Researcher: An aspartate on a target loop, met by two binder arginines, marks this site on a Streptomyces isomerase. The binder is a helical minibinder of 94 residues.

Target sequence: MPHAVVDYSDSLTGAFDRRAFALELHVLVAEILDTAIGNCKTRFHRLEESVVGEGTDGRAVVVHVELAIARGRTAQTKSRLTRAVLELVERHTAKAAGLEVHASVDVRDLGEAYTRSVAAL

Starting binder: SEDEEANRGLSYEEKIERNTREFQDQMRMFLAIRQDVIDKGERPSAAAGSGEERDRALRDALFALGLIARAMPATVRRFKRNMAAIEASHAAEN

Structure prediction before any mutation:
Amino acid sequence: MPHAVVDYSDSLTGAFDRRAFALELHVLVAEILDTAIGNCKTRFHRLEESVVGEGTDGRAVVVHVELAIARGRTAQTKSRLTRAVLELVERHTAKAAGLEVHASVDVRDLGEAYTRSVAAL
Amino acid sequence: SEDEEANRGLSYEEKIERNTREFQDQMRMFLAIRQDVIDKGERPSAAAGSGEERDRALRDALFALGLIARAMPATVRRFKRNMAAIEASHAAEN
């Protein structure tokens, strides 16, 4: 039941193919976590404003990926996951010429009360 | 486990269908990634200096192929493992 939330600076919009990122992310996450790809869901939050450090460099932008995954994965698996996702972020933002991209990835366990459904029409 | 929870209350045939659908969904995702790479490679090059865009497109294609190549054995292992578990559970019930 992996959930990903991607926060990204507005100035990245033209250089960041969000659909391509999400498709590759889901394959990567499903492989590392040994879960069905249909369990993976990604949401994008476009940040109207982001500030890095002292806020004096107009070229500094942010991409942050927050992953929430089913409980029970080892620290080794979580570390492998965050490093692999960071590499994916770096590849998808490499064409953002002229920008200093501050990329980060974190992972947390879903709560024990996590619940989901799929409604068919 | 995730598989046990997802299969709760499903018949033998429904478990088979679910496992098959999950495998097909992953294969469909691989095809979507491949198609996206093809679509981007067909875009017109920029004017003089387009070699950088071509090189980037090649690196992106190679990365995407590498991702699929690494993920495909895991996809097959997951399908086979799930099928074996479904068969073992069915045999125990009969």

Modeller: That aspartate is Asp34, and nearby the binder's second and third helices cover target Leu23, Val27, Leu28 and Ile37. All structures and effects on binding here are computed, not measured. Each variant is compared with the template, the best design so far.

Researcher: Binder Gln26, in helix 2, rests against target Ile37. True or false: Gln26Ser would favor binding.

Modeller: True, as predicted, and it joins the template. Serine only grazes Ile37, but binder Phe30 now reaches that residue, so the smaller side chain may make room for hydrophobic packing.

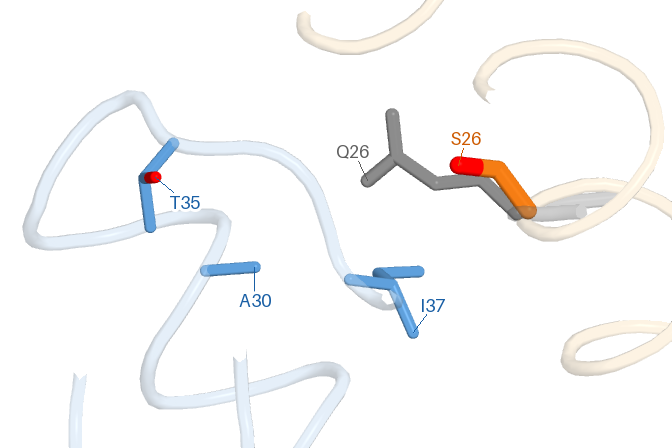
Gln26Ser near target Ala30, Thr35 and Ile37, with the old side chain gray, the new one orange and target residues blue. Throughout, dashed lines are the polar contacts of just the one model drawn; the description keeps to bonds found in a majority of the models.

Researcher: Binder Arg59, in helix 3, brushes target Arg91. Is Arg59Leu better, worse or equivalent?

Modeller: Equivalent in the model, so arginine stays. Leucine's contact is just as marginal, suggesting a peripheral position.

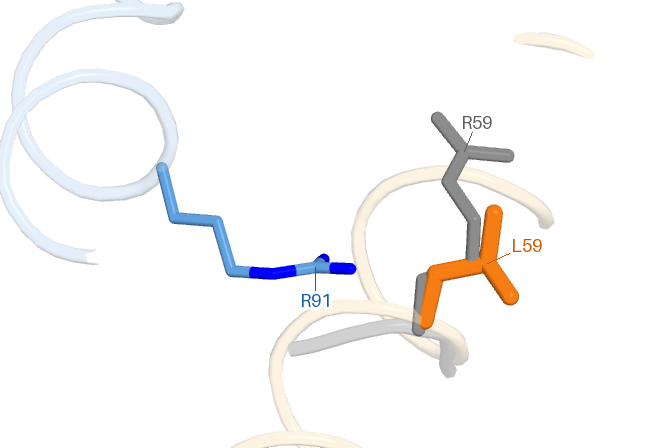
Arg59Leu beside target Arg91.

Researcher: Binder Lys40, in helix 2, forms a salt bridge with target Asp17. Does Lys40Leu gain affinity?

Modeller: No, predicted affinity falls sharply, and the binder cannot be placed reliably. Leucine cannot pair with a carboxylate, so the lost bridge is a plausible cause.

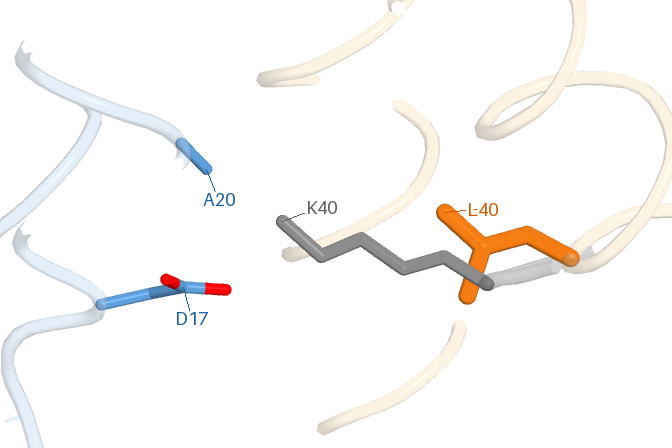
Lys40Leu laid onto the template's pose, near target Asp17 and Ala20.

Researcher: Binder Asp3, in helix 1, has no lasting target contact. True or false: Asp3Glu would favor binding.

Modeller: False; modelled binding is unaffected. Glutamate finds no steady partner either, while neighboring Glu2 trades a salt bridge with target Arg73 for a hydrogen bond to target Asn39.

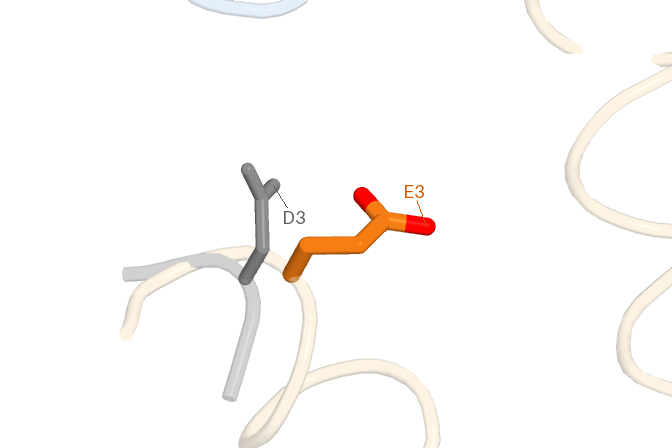
Asp3Glu, with no target residue close enough to draw.

Researcher: Binder Phe63, in helix 3, lies against target Leu88 and Arg91. How does Phe63Asn compare?

Modeller: It is predicted to be equivalent. Asparagine keeps only the Arg91 contact, which suggests the ring's packing adds little.

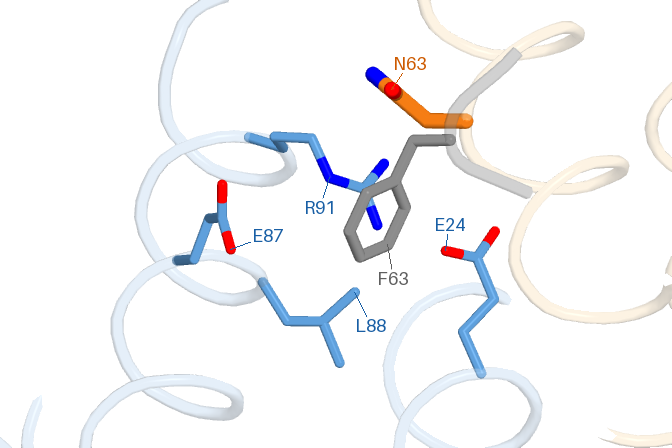
Phe63Asn among target Glu24, Glu87, Leu88 and Arg91.

Researcher: Binder Asp36, in helix 2, sits near the like charge of target Asp17. Does Asp36Phe raise affinity?

Modeller: No, it reduces computed affinity. The ring contacts target Asp17 and Ala20, but placing a hydrophobic group against a charge may cost more than removing the repulsion saves.

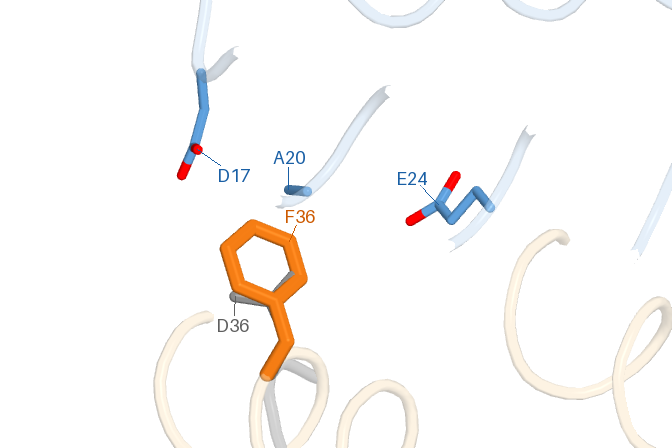
Asp36Phe near target Asp17, Ala20 and Glu24.

Researcher: Back to binder Arg59 and its glancing contact with target Arg91. True or false: Arg59Tyr would favor binding.

Modeller: False; no difference is expected. Tyrosine, like leucine, only skims Arg91, probably too lightly to matter.

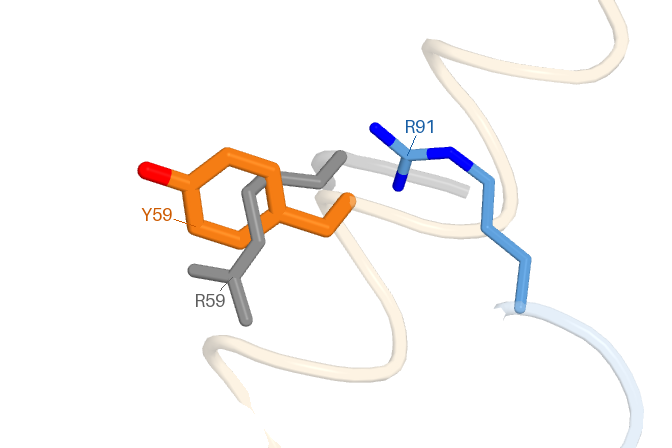
Arg59Tyr beside target Arg91.

Researcher: Binder Glu2, in helix 1, touches target Met1 and Ala70, hydrogen-bonds to Thr35 and pairs with Arg73. How do you rate Glu2Asp?

Modeller: Equivalent, by prediction. The shorter acid retains Met1 and the Arg73 bridge, and the other contacts appear dispensable.

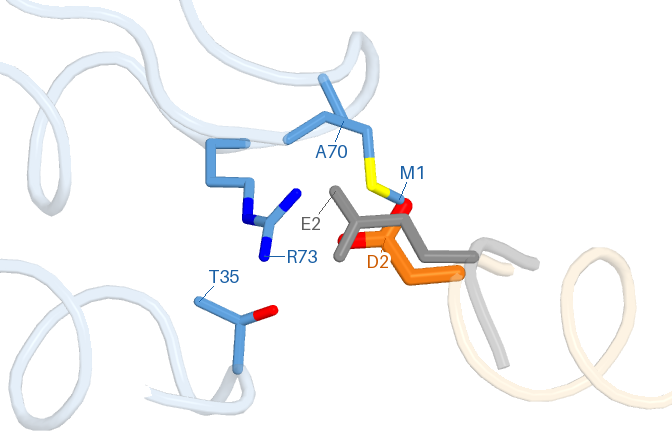
Glu2Asp with target Met1, Thr35, Ala70 and Arg73.

Researcher: Binder Phe63 still meets target Leu88 and Arg91. Is Phe63Leu a gain in affinity?

Modeller: No, predicted affinity drops steeply, and no dependable pose emerges. Since asparagine is tolerated, losing the ring's contacts does not explain this.

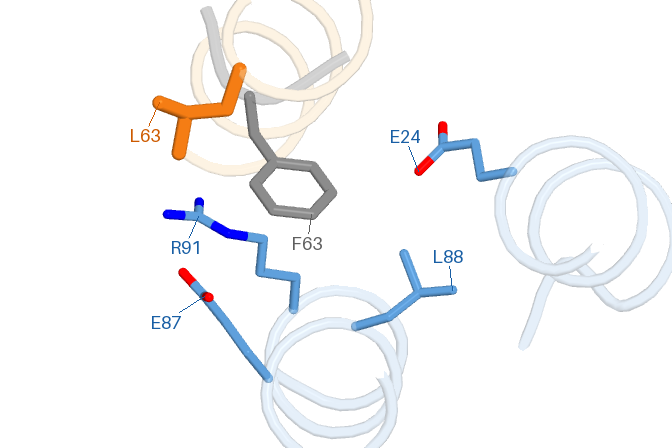
Phe63Leu laid onto the template's pose, among target Glu24, Glu87, Leu88 and Arg91.

Researcher: Binder Arg78, in helix 3, hydrogen-bonds to the backbone of target Asp34 and leans on Thr35. True or false: Arg78Tyr would favor binding.

Modeller: False; it is expected to disfavor binding. Tyrosine lies against target Thr35 and Ala36, which apparently cannot make up for the lost backbone bond.

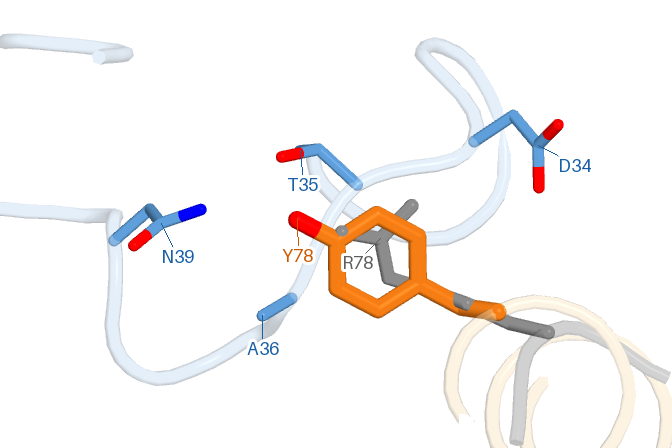
Arg78Tyr near target Asp34, Thr35, Ala36 and Asn39.

Researcher: Binder Phe30, in helix 2, covers target Val27 and Ile37. Is Phe30Leu better, worse or equivalent?

Modeller: A better binder in the model, so it is carried forward. Leucine keeps both contacts. Binder Asp36 and Arg70 gain salt bridges to target Arg19 and Glu31 respectively, while binder Met29 and Ile33 lose some packing. The smaller side chain may let the helices settle differently.

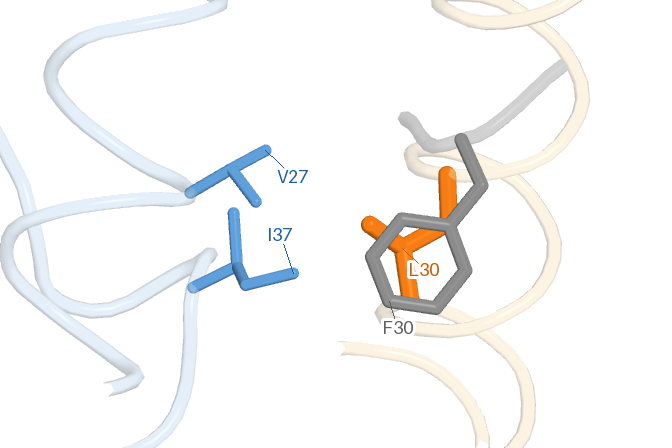
Phe30Leu against target Val27 and Ile37.

Researcher: Binder Arg70, in helix 3, now lies along target Glu31 and pairs with its charge. Does Arg70Tyr improve affinity?

Modeller: No, computed affinity is much lower. Tyrosine still touches Glu31 and hydrogen-bonds to it, but the salt bridge goes, as does binder Asp36's bridge to target Arg19. Those charge pairs seem important in this template.

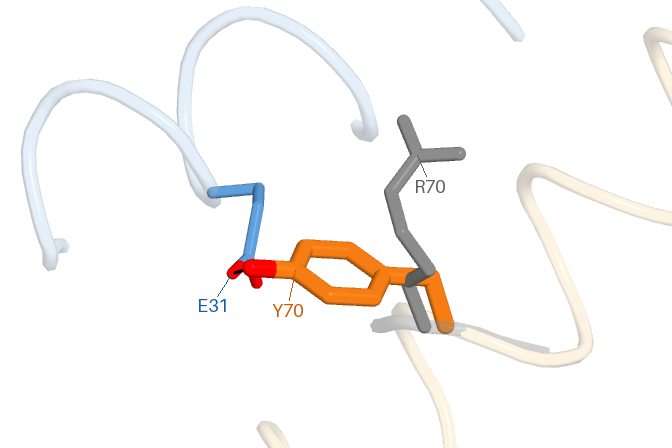
Arg70Tyr beside target Glu31.

Researcher: Binder Arg78 now holds target Asp34 by both backbone bond and salt bridge, and touches Thr35. True or false: Arg78His would favor binding.

Modeller: False; predicted binding is far weaker. Histidine keeps only Thr35, and the bridges to target Arg19 and Arg73 also disappear. Like tyrosine, it probably lacks the reach and charge this loop suits.

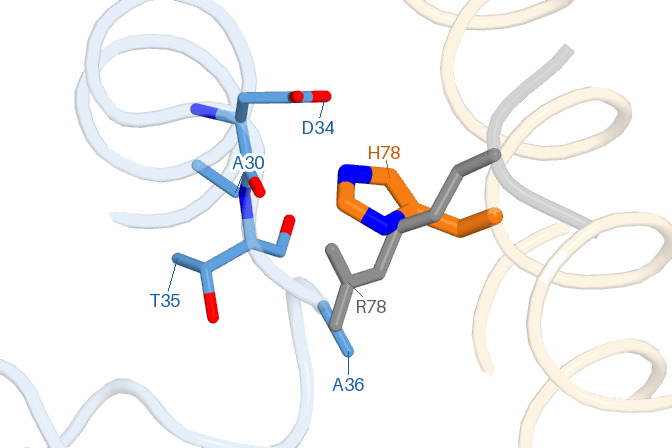
Arg78His near target Ala30, Asp34, Thr35 and Ala36.

Researcher: Binder Leu67, in helix 3, nestles against target Glu24, Val27 and Leu28. How does Leu67Ile fare?

Modeller: It is modelled as a worse binder. Isoleucine loses Glu24, and binder Asp36 loses its bridge to target Arg19. Branching next to the backbone may fit this spot less well.

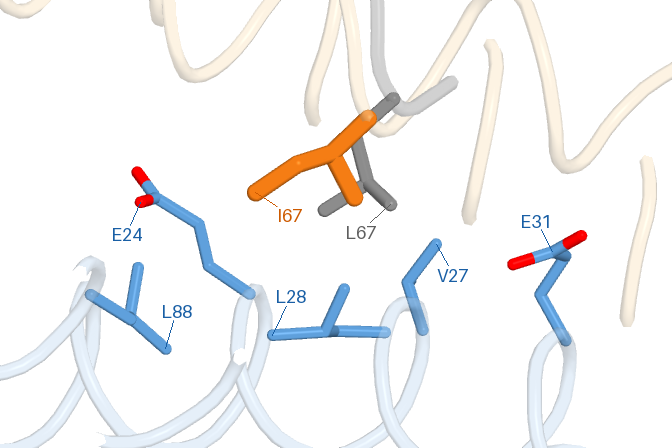
Leu67Ile among target Glu24, Val27, Leu28, Glu31 and Leu88.

Researcher: Binder Pro44, in helix 2, makes no consistent target contact. Is Pro44Glu a gain in affinity?

Modeller: Yes, predicted affinity improves greatly, and this becomes the template. Glutamate sits near target Asp17, a like charge, which hardly explains the gain. Removing proline may instead relax the helix: binder Lys40 gains packing with target Asp17 and Ala20, and binder Ile33 with target Val27. Some contacts are lost, including binder Arg70's salt bridge.

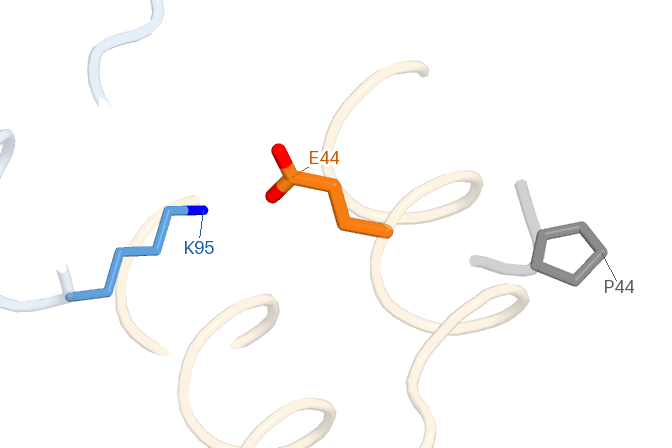
Pro44Glu near target Lys95, with the old binder laid onto the new pose.

Researcher: Binder Met29, in helix 2, contacts target Ile37 and Gly38. True or false: Met29Leu would favor binding.

Modeller: False; computed binding holds level. Leucine keeps Ile37. Binder Lys40 loses its salt bridge while binder Leu30 and Phe63 gain packing, so the shifts may cancel.

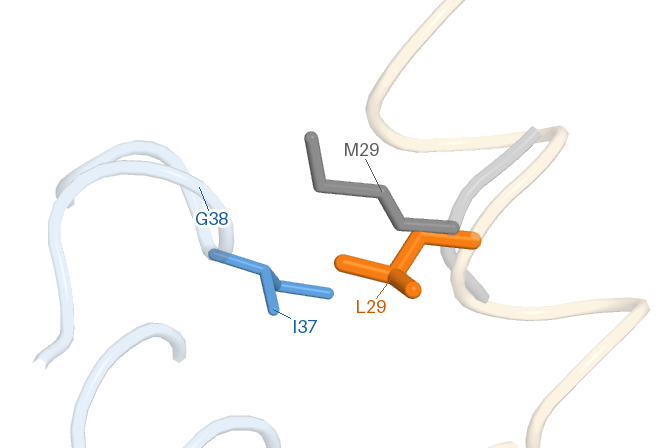
Met29Leu beside target Ile37 and Gly38.

Researcher: Binder Glu44 remains close to negatively charged target Asp17. Is Glu44Gln better, worse or equivalent?

Modeller: Equivalent in the prediction, so glutamate stays. Glutamine merely grazes target Lys95. The charge seems unnecessary, supporting proline removal as the source of the earlier gain.

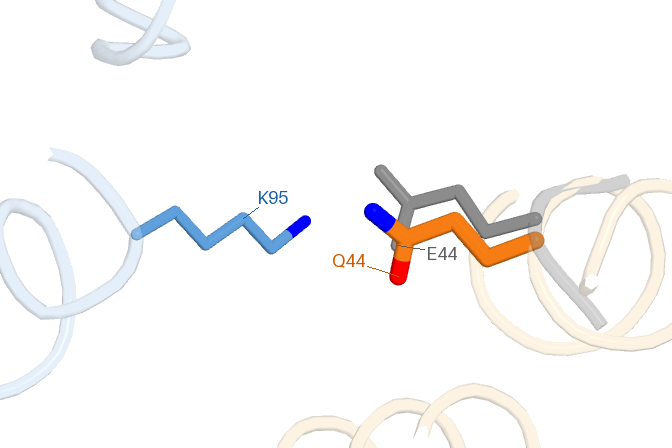
Glu44Gln near target Lys95.

Researcher: In this template, binder Glu2 touches target Met1, hydrogen-bonds to Thr35 and pairs with Arg73. Does Glu2Asp raise affinity here?

Modeller: No, expected affinity is unchanged. Only the Met1 contact survives, so even the Arg73 bridge appears optional.

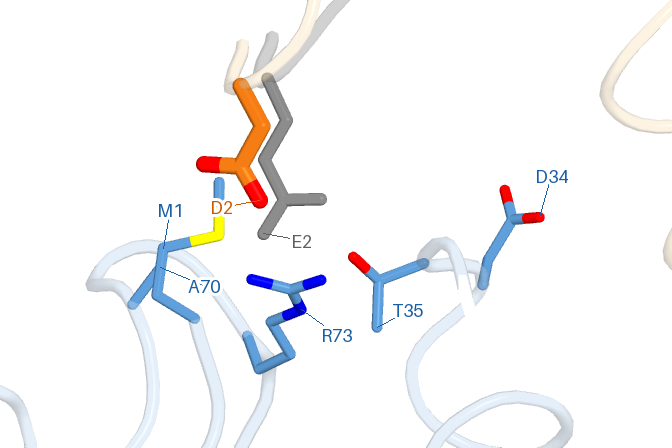
Glu2Asp with target Met1, Asp34, Thr35, Ala70 and Arg73.

Researcher: Binder Phe63 rests on target Leu88 and Arg91. True or false: Phe63Gly would favor binding.

Modeller: False; modelled binding is about the same, and phenylalanine stays. Glycine scarcely reaches Arg91, again suggesting that the ring contributes little and leaving the leucine result unexplained.

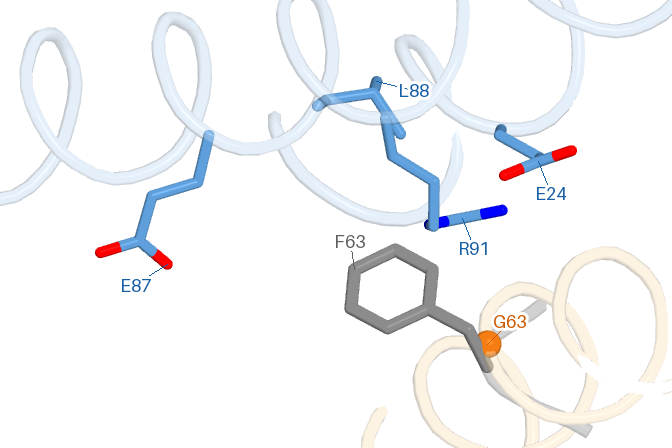
Phe63Gly among target Glu24, Glu87, Leu88 and Arg91.

Researcher: Which design is best overall?

Modeller: Gln26Ser/Phe30Leu/Pro44Glu, which is predicted to bind far better than the start and has a confidently modelled interface.

Final binder: SEDEEANRGLSYEEKIERNTREFQDSMRMLLAIRQDVIDKGERESAAAGSGEERDRALRDALFALGLIARAMPATVRRFKRNMAAIEASHAAEN

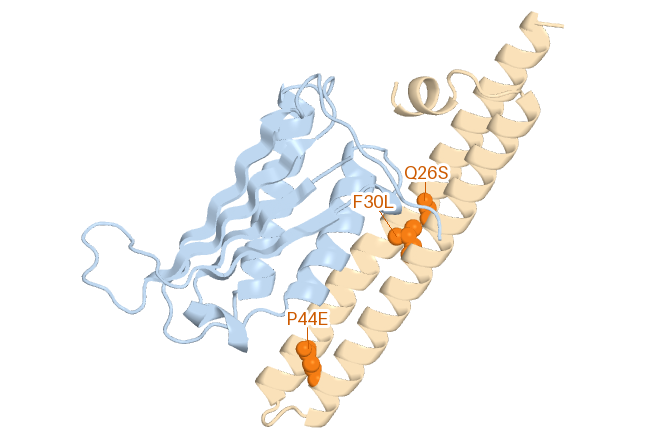
The final complex, with the target pale blue, the binder pale orange and side chains that differ from the start as orange spheres.

Researcher: What does this target want from a binder?

Modeller: The predictions favor long, positive side chains facing its acids: binder Lys40 at target Asp17, and binder Arg78 at target Asp34, where the untested binder Arg81 also pairs. Arginine is preferred to tyrosine at binder position 70, although its bridge does not persist.

Around target Val27 and Ile37, they favor a small serine at binder position 26 and leucine at 30, with methionine or leucine at 29. Binder position 67 prefers leucine to isoleucine, and 44 takes glutamate or glutamine. Positions 2, 3 and 59 tolerate the changes tried.

They disfavor proline at binder position 44, phenylalanine at 36, leucine at 40, and tyrosine or histidine at 78. Leucine at 63 is also best avoided, even though asparagine and glycine are tolerated there.